Interviewer: How does a binder hold a helical surface where greasy and aromatic side chains lie between positively charged arginines? That is the problem posed by this VanZ-like domain-containing protein from a Verrucomicrobiota bacterium.

The target sequence is: MSKLGSFSRYWLPVCAVMAAIFIASTDLGASHRTSRFLGPFLRWLKPGIAEETIQEIQYFIRKCGHLSEFAALGILVWRAHRRPVTNDPRPWDWEEAAFAIGCAAAYAVSDEMHQALVPTRDPSLFDVLIDTSGATLGVLGVWLVGRWRKKW

The starting minibinder, 90 residues long, is: SKEELEEVKEAFVEAFEIMVELYILQEKLIDKIDEKLKEGNKDYDKEMSLAFIIHVIFEIIAPFVFVALIFKYDEVDDEVEEEEEEEEEQ

Structure prediction before any mutation:
């Protein structure tokens, strides 16, 4: 396998998830289209719901999606750095895990800085912590599955 | 096997096509709900329920499916490489 083909195999999925996160952070992302849906959906579930409560629930649902996306990001960065193989004799390495979580945290900071440029969005350190927690849970999930399969 | 590897690649393409179809369907459902709301028609429970299911697929499930397909590709590719090495040693 060529060095370019090997690099692409591991880092293209990372780039794909990063692009998905970036698109979701813009006004052009799916969350803008689903705003047309979530308001009517919440009023369908609970007539008389306050507009402020709708806004809070929309934020919560958006953060759940980010958690999932950052979990995927953390896992794929870990995969790209470690490059695991079937029946890998190497033990679990927390340095590899820390690298993946650190990269995801750095991306979360950059995503938050990008949001500062979007007039409809306010940056938040709390959002960086949520996103980093998602990546952490993703990488810990890999560790846990490996423990159950007795790989480390 | 190389056949299994091609099946995984086809799964990526199929998943992408399904996501495009779900995106288009989501747009149609939201437009239909909006139209019914403007008319005062409250007969949209089916459209609302399906739109919610599609939303969950996009926001929550899709990233994990992508990761699962990537790891499946790695597993099958490792098997193919092992088979090729055994053939070369003979």
């Amino acid at each position: 396998m060529s060095k370019l083909g090997s690099f692409s195999r591991y880092w293209l999925p990372v780039c794909a998830v990063m692009a998905a996160i970036f698109i979701a952070s813009t006004d052009l992302g799916a969350s803008h289209r689903t705003s047309r849906f979530l308001g009517p959906f919440l009023r369908w579930l609970k007539p008389g719901i306050a507009e402020e409560t709708i806004q809070e629930i929309q934020y919560f649902i958006r953060k759940c999606g980010h958690l999932s996306e950052f979990a995927a990001l953390g896992i794929l960065v870990w995969r790209a750095h470690r490059r695991p193989v079937t029946n890998d004799p190497r033990p679990w390495d927390w340095e590899e895990a820390a690298f993946a979580i650190g990269c995801a945290a750095a991306y979360a900071v950059s995503d938050e800085m990008h949001q500062a440029l979007v007039p409809t969005r306010d940056p938040s350190l709390f959002d960086v912590l949520i996103d980093t927690s998602g990546a952490t849970l993703g990488v810990l999930g890999v560790w846990l599955v490996g423990r159950w399969r007795k790989k480390w | 096997s190389k056949e299994e590897l091609e099946e995984v690649k086809e799964a990526f393409v199929e998943a992408f096509e399904i996501m495009v179809e779900l995106y288009i369907l989501q747009e149609k459902l939201i437009d239909k709900i909006d139209e019914k709301l403007k008319e005062g028609n409250k007969d949209y429970d089916k459209e609302m329920s399906l739109a919610f299911i599609i939303h969950v697929i996009f926001e929550i499930i899709a990233p994990f499916v992508f990761v699962a397909l990537i790891f499946k590709y790695d597993e099958v590719d490792d098997e193919v490489e092992e088979e090729e090495e055994e053939e070369e040693e003979q």

Designer: All the structures and outcomes here are computed, and none is measured. The binder's first helix offers acidic side chains to the target's Arg33 and Arg36. Its second lays hydrophobic residues along the target's helices, then brings aspartates up to the target's Arg9 and Arg79. Each design is made from the best so far, the incumbent, and compared with it.

Interviewer: What happens with Gln26 to Ser, in the binder's first helix?

Designer: The modelled interface deteriorates, so the starting design remains the incumbent. Neither side chain holds a steady contact with the target. Farther along, the binder's Phe64 loses the target's Ala71, but the contacts offer no clear explanation.

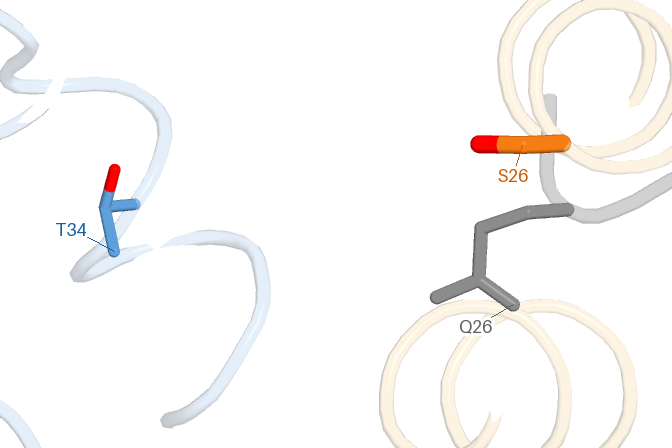
Gln26 to Ser near the target's Thr34, with the old side chain gray, the new one orange and target residues blue. The close-ups each come from a single predicted structure, whose polar contacts are dashed; a bond that most other predictions lack is treated as absent in the text.

Interviewer: And Gln26 to His, with Pro63 to Lys and Ile70 to Tyr in the second helix?

Designer: That brings a large deterioration in the modelled interface, and the design is dropped. No reliable placement is predicted, so only the old contacts can guide us. Pro63 rests against the target's Ser68 and Glu69, and Ile70 fits among its Pro13, Leu76 and Arg79. Bulkier residues might crowd either spot, but no single substitution can be blamed.

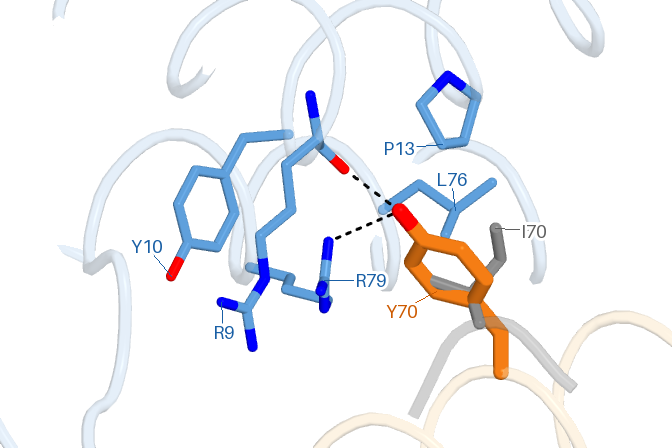
Ile70 to Tyr among the target's Arg9, Tyr10, Pro13, Leu76 and Arg79.

Interviewer: What about Ile30 to Thr, Phe64 to Leu and Asp77 to Asn, spread over both helices?

Designer: The modelled interface holds level, and the incumbent stays. Thr30 keeps the target's Phe37 but gives up its Arg36. Leu64 only grazes the target's Ser68, where the phenylalanine lies against both Ser68 and Ala71. Neutral Asn77 loses the salt bridge to the target's Arg9. New contacts may compensate, including the binder's Ile33 against the target's Phe37.

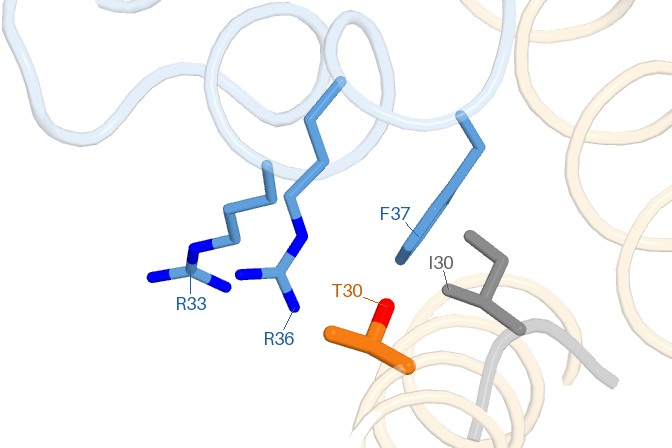
Ile30 to Thr beside the target's Arg33, Arg36 and Phe37.

Interviewer: How does a design with His55 to Met, Asp74 to Gln and Glu75 to Pro fare?

Designer: The modelled interface deteriorates sharply, with no dependable arrangement of the complex, and the design is discarded. All three lie in the second helix. In the incumbent, His55 contacts the target's Thr34 and Ile61, Asp74 pairs with its Arg9 and Arg79, and Glu75 brushes its Thr86. Glutamine cannot form those salt bridges, and proline lacks the backbone NH that helps hold a helix together. Either could matter, as could losing the histidine.

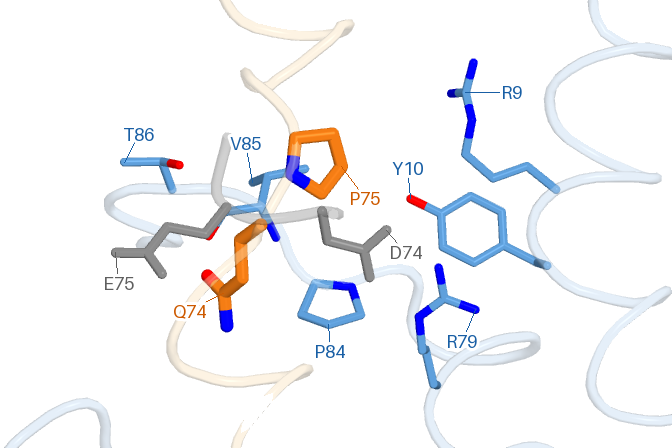
Asp74 to Gln and Glu75 to Pro near the target's Arg9, Arg79 and Thr86.

Interviewer: Take Glu59 to Asp alone, in that same helix.

Designer: It leaves the modelled interface essentially unchanged, and it is not kept. The glutamate skims the target's Ala30, Gly65 and Ser68, while the aspartate skims its Thr34, Gly65 and Ser68. Shortening a loosely engaged side chain without altering its charge apparently matters little.

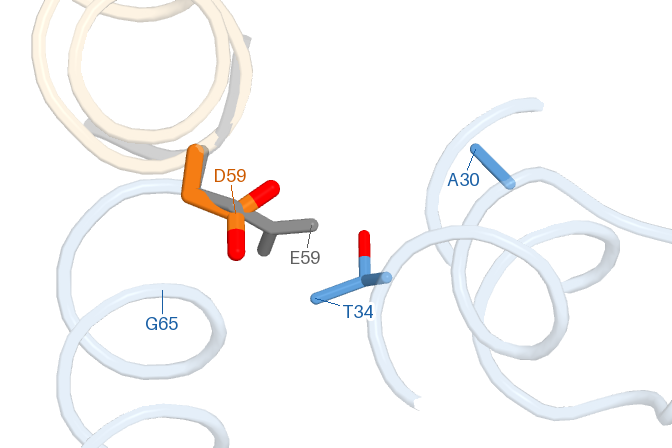
Glu59 to Asp near the target's Ala30, Thr34 and Gly65.

Interviewer: What comes of Met48 to Ala, early in the second helix?

Designer: The modelled interface improves, and this design becomes the incumbent. Methionine spans the target's Phe37, Pro40, Phe41 and Trp44, whereas alanine reaches only Phe41. However, the binder's Ile33 now meets the target's Phe37 and Pro40, and its Asp34 pairs with the target's Arg36. Some contacts go, including the hydrogen bond from the binder's Asp45 to the target's Trp44. My inference is that removing bulk lets the first helix settle more comfortably on this patch.

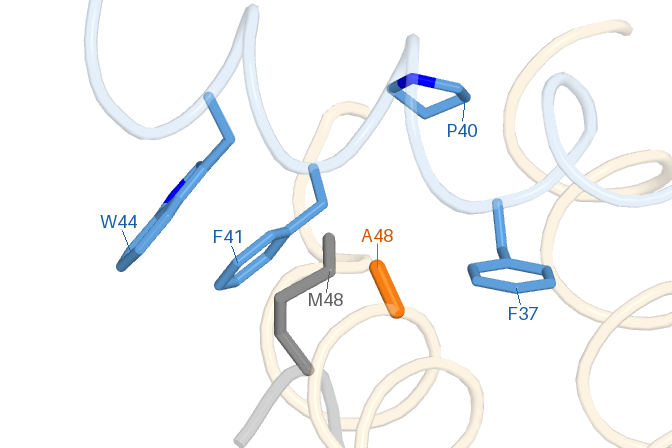
Met48 to Ala facing the target's Phe37, Pro40, Phe41 and Trp44.

Interviewer: With Ala48 in place, what of Lys42 to Glu in the connecting loop, plus Asp74 to Gln and Asp78 to Lys in the second helix?

Designer: Here the modelled interface deteriorates greatly, so the incumbent stands. Residue 42 hardly reaches the target's Trp44 in either form. Gln74 contacts the target's Tyr10 and hydrogen-bonds to its Arg79 and Pro84 backbone, but the salt bridges are gone. Lys78 finds no steady partner, where aspartate hydrogen-bonds to the target's Thr86. Removing negative charge and adding positive charge near arginines is a plausible cause, although the substitutions are not separated.

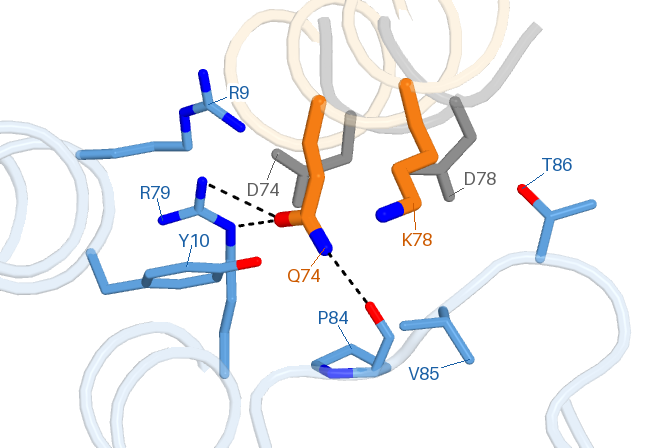
Asp74 to Gln and Asp78 to Lys near the target's Arg9, Tyr10, Arg79, Pro84 and Thr86.

Interviewer: Suppose Asp31 to Glu and Asp34 to Glu in the first helix come with Asp77 to Tyr in the second.

Designer: An improvement in the modelled interface follows, and all three enter the incumbent. Glu31 loses the aspartate's salt bridge to the target's Arg36, while Glu34 preserves its own. Tyr77 trades a salt bridge with the target's Arg9 for contact with both Met1 and Arg9. The binder's Tyr23 also gains hydrogen bonds to the target's Arg33. An aromatic ring can lie well along an arginine, and glutamate suits helices better than aspartate, but the credit belongs to the set.

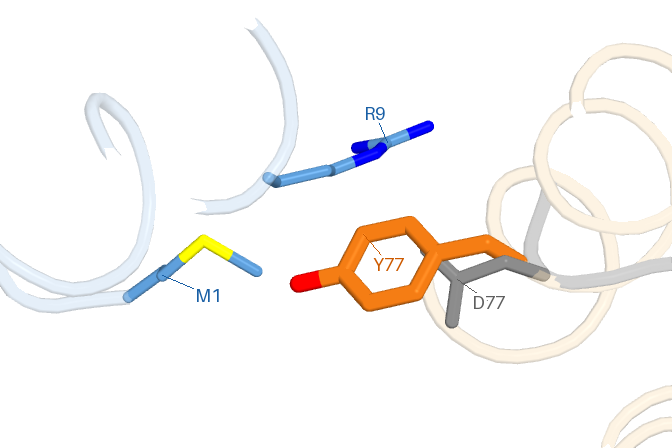
Asp77 to Tyr beside the target's Met1 and Arg9.

Interviewer: What does Glu27 to Trp do in the first helix?

Designer: It makes the modelled interface deteriorate, and Glu27 is retained. The glutamate forms salt bridges with the target's Arg33 and Arg36, while tryptophan merely leans on Arg33. The binder's Tyr23 also loses a backbone hydrogen bond with that arginine. At this position, a ring seems a poor exchange for a well-placed charge.

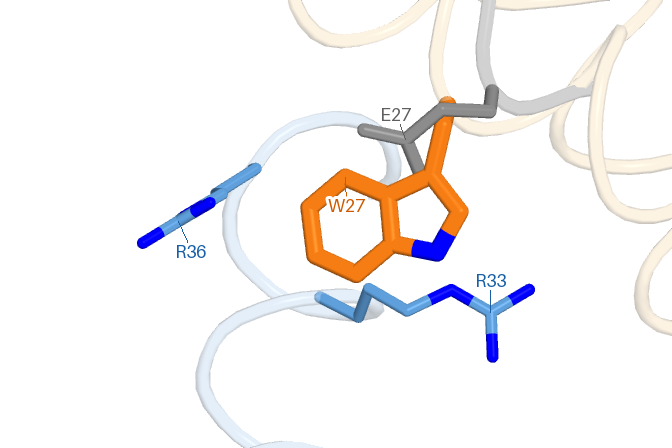
Glu27 to Trp beside the target's Arg33 and Arg36.

Interviewer: How about Ile18 to Thr in the first helix, with Ser49 to Thr and Phe52 to Thr in the second?

Designer: The modelled interface is about the same, and none is carried forward. Residue 18 has no lasting target contact either way. Thr49, with its extra methyl group, engages the target's Phe41 more fully than serine. Thr52 keeps the target's Phe37 and exchanges its Ile61 for Phe41. These small gains may offset the missing ring.

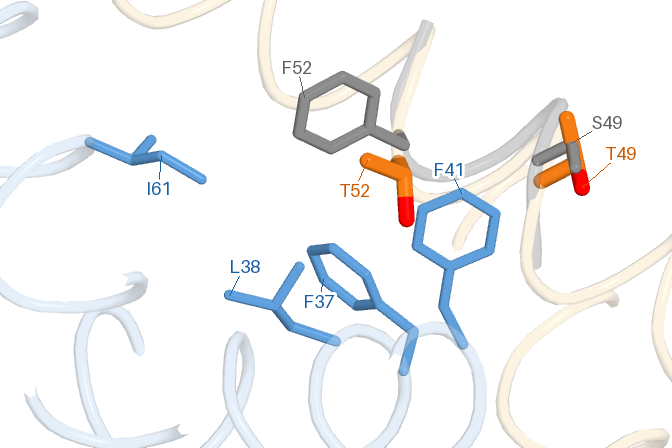
Phe52 to Thr and Ser49 to Thr near the target's Phe37, Leu38, Phe41 and Ile61.

Interviewer: And Gln26 to Glu, Asp45 to Gly and Ile70 to Thr together?

Designer: There is no real shift in the modelled interface, so the incumbent remains. In this incumbent Gln26 hydrogen-bonds to the target's Arg33, and glutamate makes that a salt bridge, but the binder's Tyr23 loses a hydrogen bond to the same arginine. Gly45 largely withdraws from the target's Trp44. Thr70 keeps isoleucine's partners. Gains and losses may cancel.

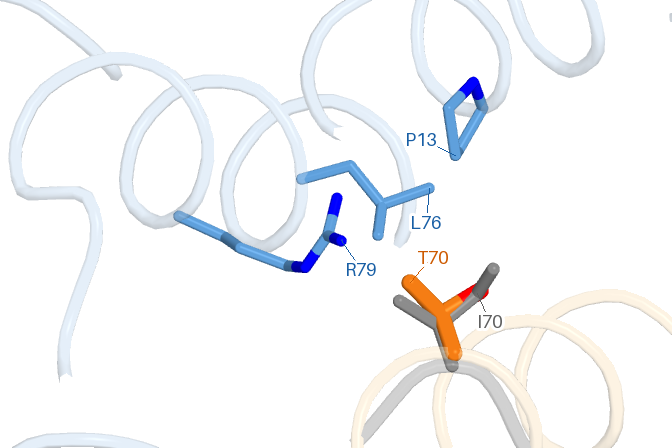
Ile70 to Thr among the target's Pro13, Leu76 and Arg79.

Interviewer: What if Asp45 to Gly, at the start of the second helix, comes alone?

Designer: Again the modelled interface holds steady, and the substitution is not adopted. Aspartate rests on the target's Trp44 and glycine scarcely reaches it, so that contact looks dispensable. Elsewhere, the binder's Pro63 loses the target's Ser68 and Glu69 while its Glu59 gains a backbone hydrogen bond with Ser68, with no net effect.

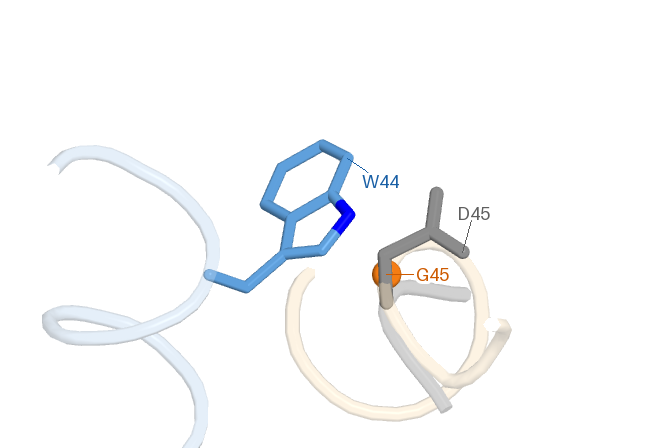
Asp45 to Gly beside the target's Trp44.

Interviewer: What is the result of Pro63 to Glu, midway along that helix?

Designer: The modelled interface deteriorates severely, and proline stays. Glutamate hydrogen-bonds to the target's Ser68 and contacts its Glu69 and Ala72, but the whole binder shifts, and its Tyr23 loses hold of the target's Arg33. Repulsion from the target's Glu69 may contribute. Yet the design carrying positively charged Lys63 also fares badly, so the broader inference is that this spot prefers a compact, uncharged residue, or the bend proline can give a helix.

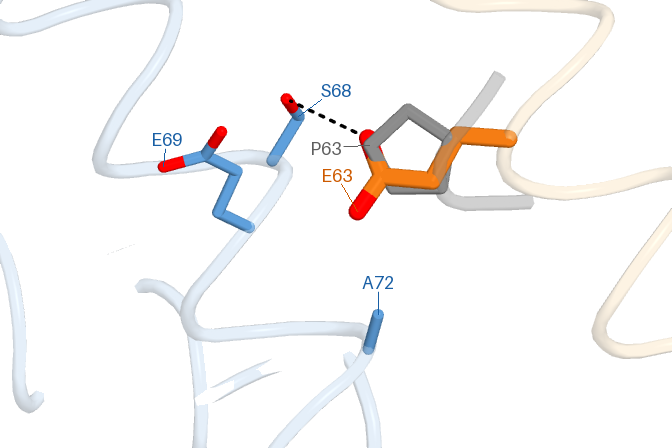
Pro63 to Glu against the target's Ser68, Glu69 and Ala72.

Interviewer: And Ile70 to Thr by itself?

Designer: The modelled interface neither improves nor deteriorates appreciably, leaving the incumbent in place. Threonine still meets the target's Pro13, Leu76 and Arg79. It branches near the backbone as isoleucine does, which probably preserves enough of the shape.

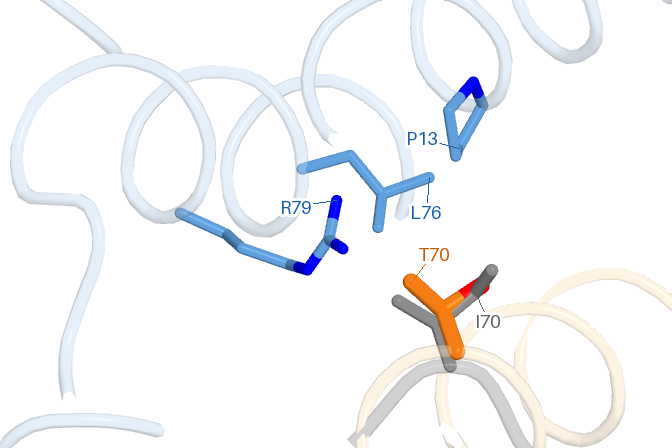
Ile70 to Thr with the target's Pro13, Leu76 and Arg79.

Interviewer: What about Glu31 to Gln, in the first helix?

Designer: That leaves the modelled interface much as it is, and Glu31 stays. Both side chains only brush the target's Arg36. The binder's Glu27 and Glu34 already pair with that arginine, so a charge at 31 appears unnecessary.

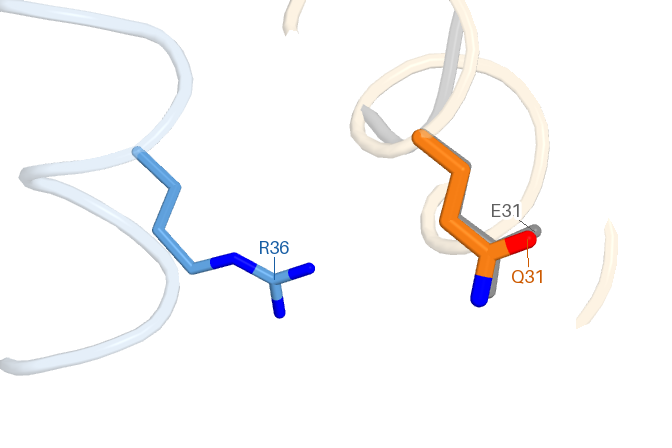
Glu31 to Gln near the target's Arg36.

Interviewer: Which design is best overall?

Designer: The one carrying Met48 to Ala, Asp31 to Glu, Asp34 to Glu and Asp77 to Tyr. Its modelled interface improves on the start and is predicted with confidence, though real binding is unknown.

Its sequence is: SKEELEEVKEAFVEAFEIMVELYILQEKLIEKIEEKLKEGNKDYDKEASLAFIIHVIFEIIAPFVFVALIFKYDEVYDEVEEEEEEEEEQ

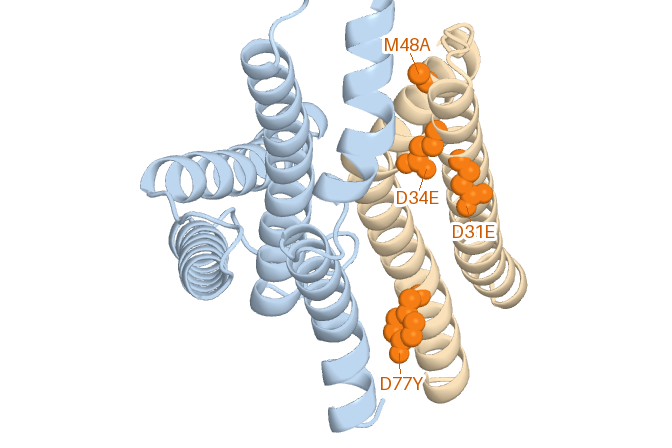
The final complex, with the target pale blue, the binder pale orange and side chains that differ from the start as orange spheres.

Interviewer: So what does this target want from a binder?

Designer: The predictions favor a hydrophobic middle with acidic residues on either side. The binder's Phe64, Phe66, Val67, Ile70 and Phe71 cover the target's helices, although Phe66, Val67 and Phe71 are never varied, and threonine serves at 70. Proline is favored at 63, and small alanine at 48, facing the target's aromatic patch.

On one side, the binder's Glu27 and Glu34 engage the target's Arg36, with Glu27 and Tyr23 holding its Arg33. On the other, the binder's Asp74 pairs with the target's Arg9 and Arg79, Asp78 hydrogen-bonds to its Thr86, and Tyr77 covers its Met1 and Arg9. The evidence for 34, 74, 77 and 78 comes only from combined substitutions. Binder positions 31, 45 and 59 tolerate the changes tried.

The predictions argue against serine at 26, tryptophan at 27, long charged side chains at 63 and, less certainly, giving up the acids at 74 and 78.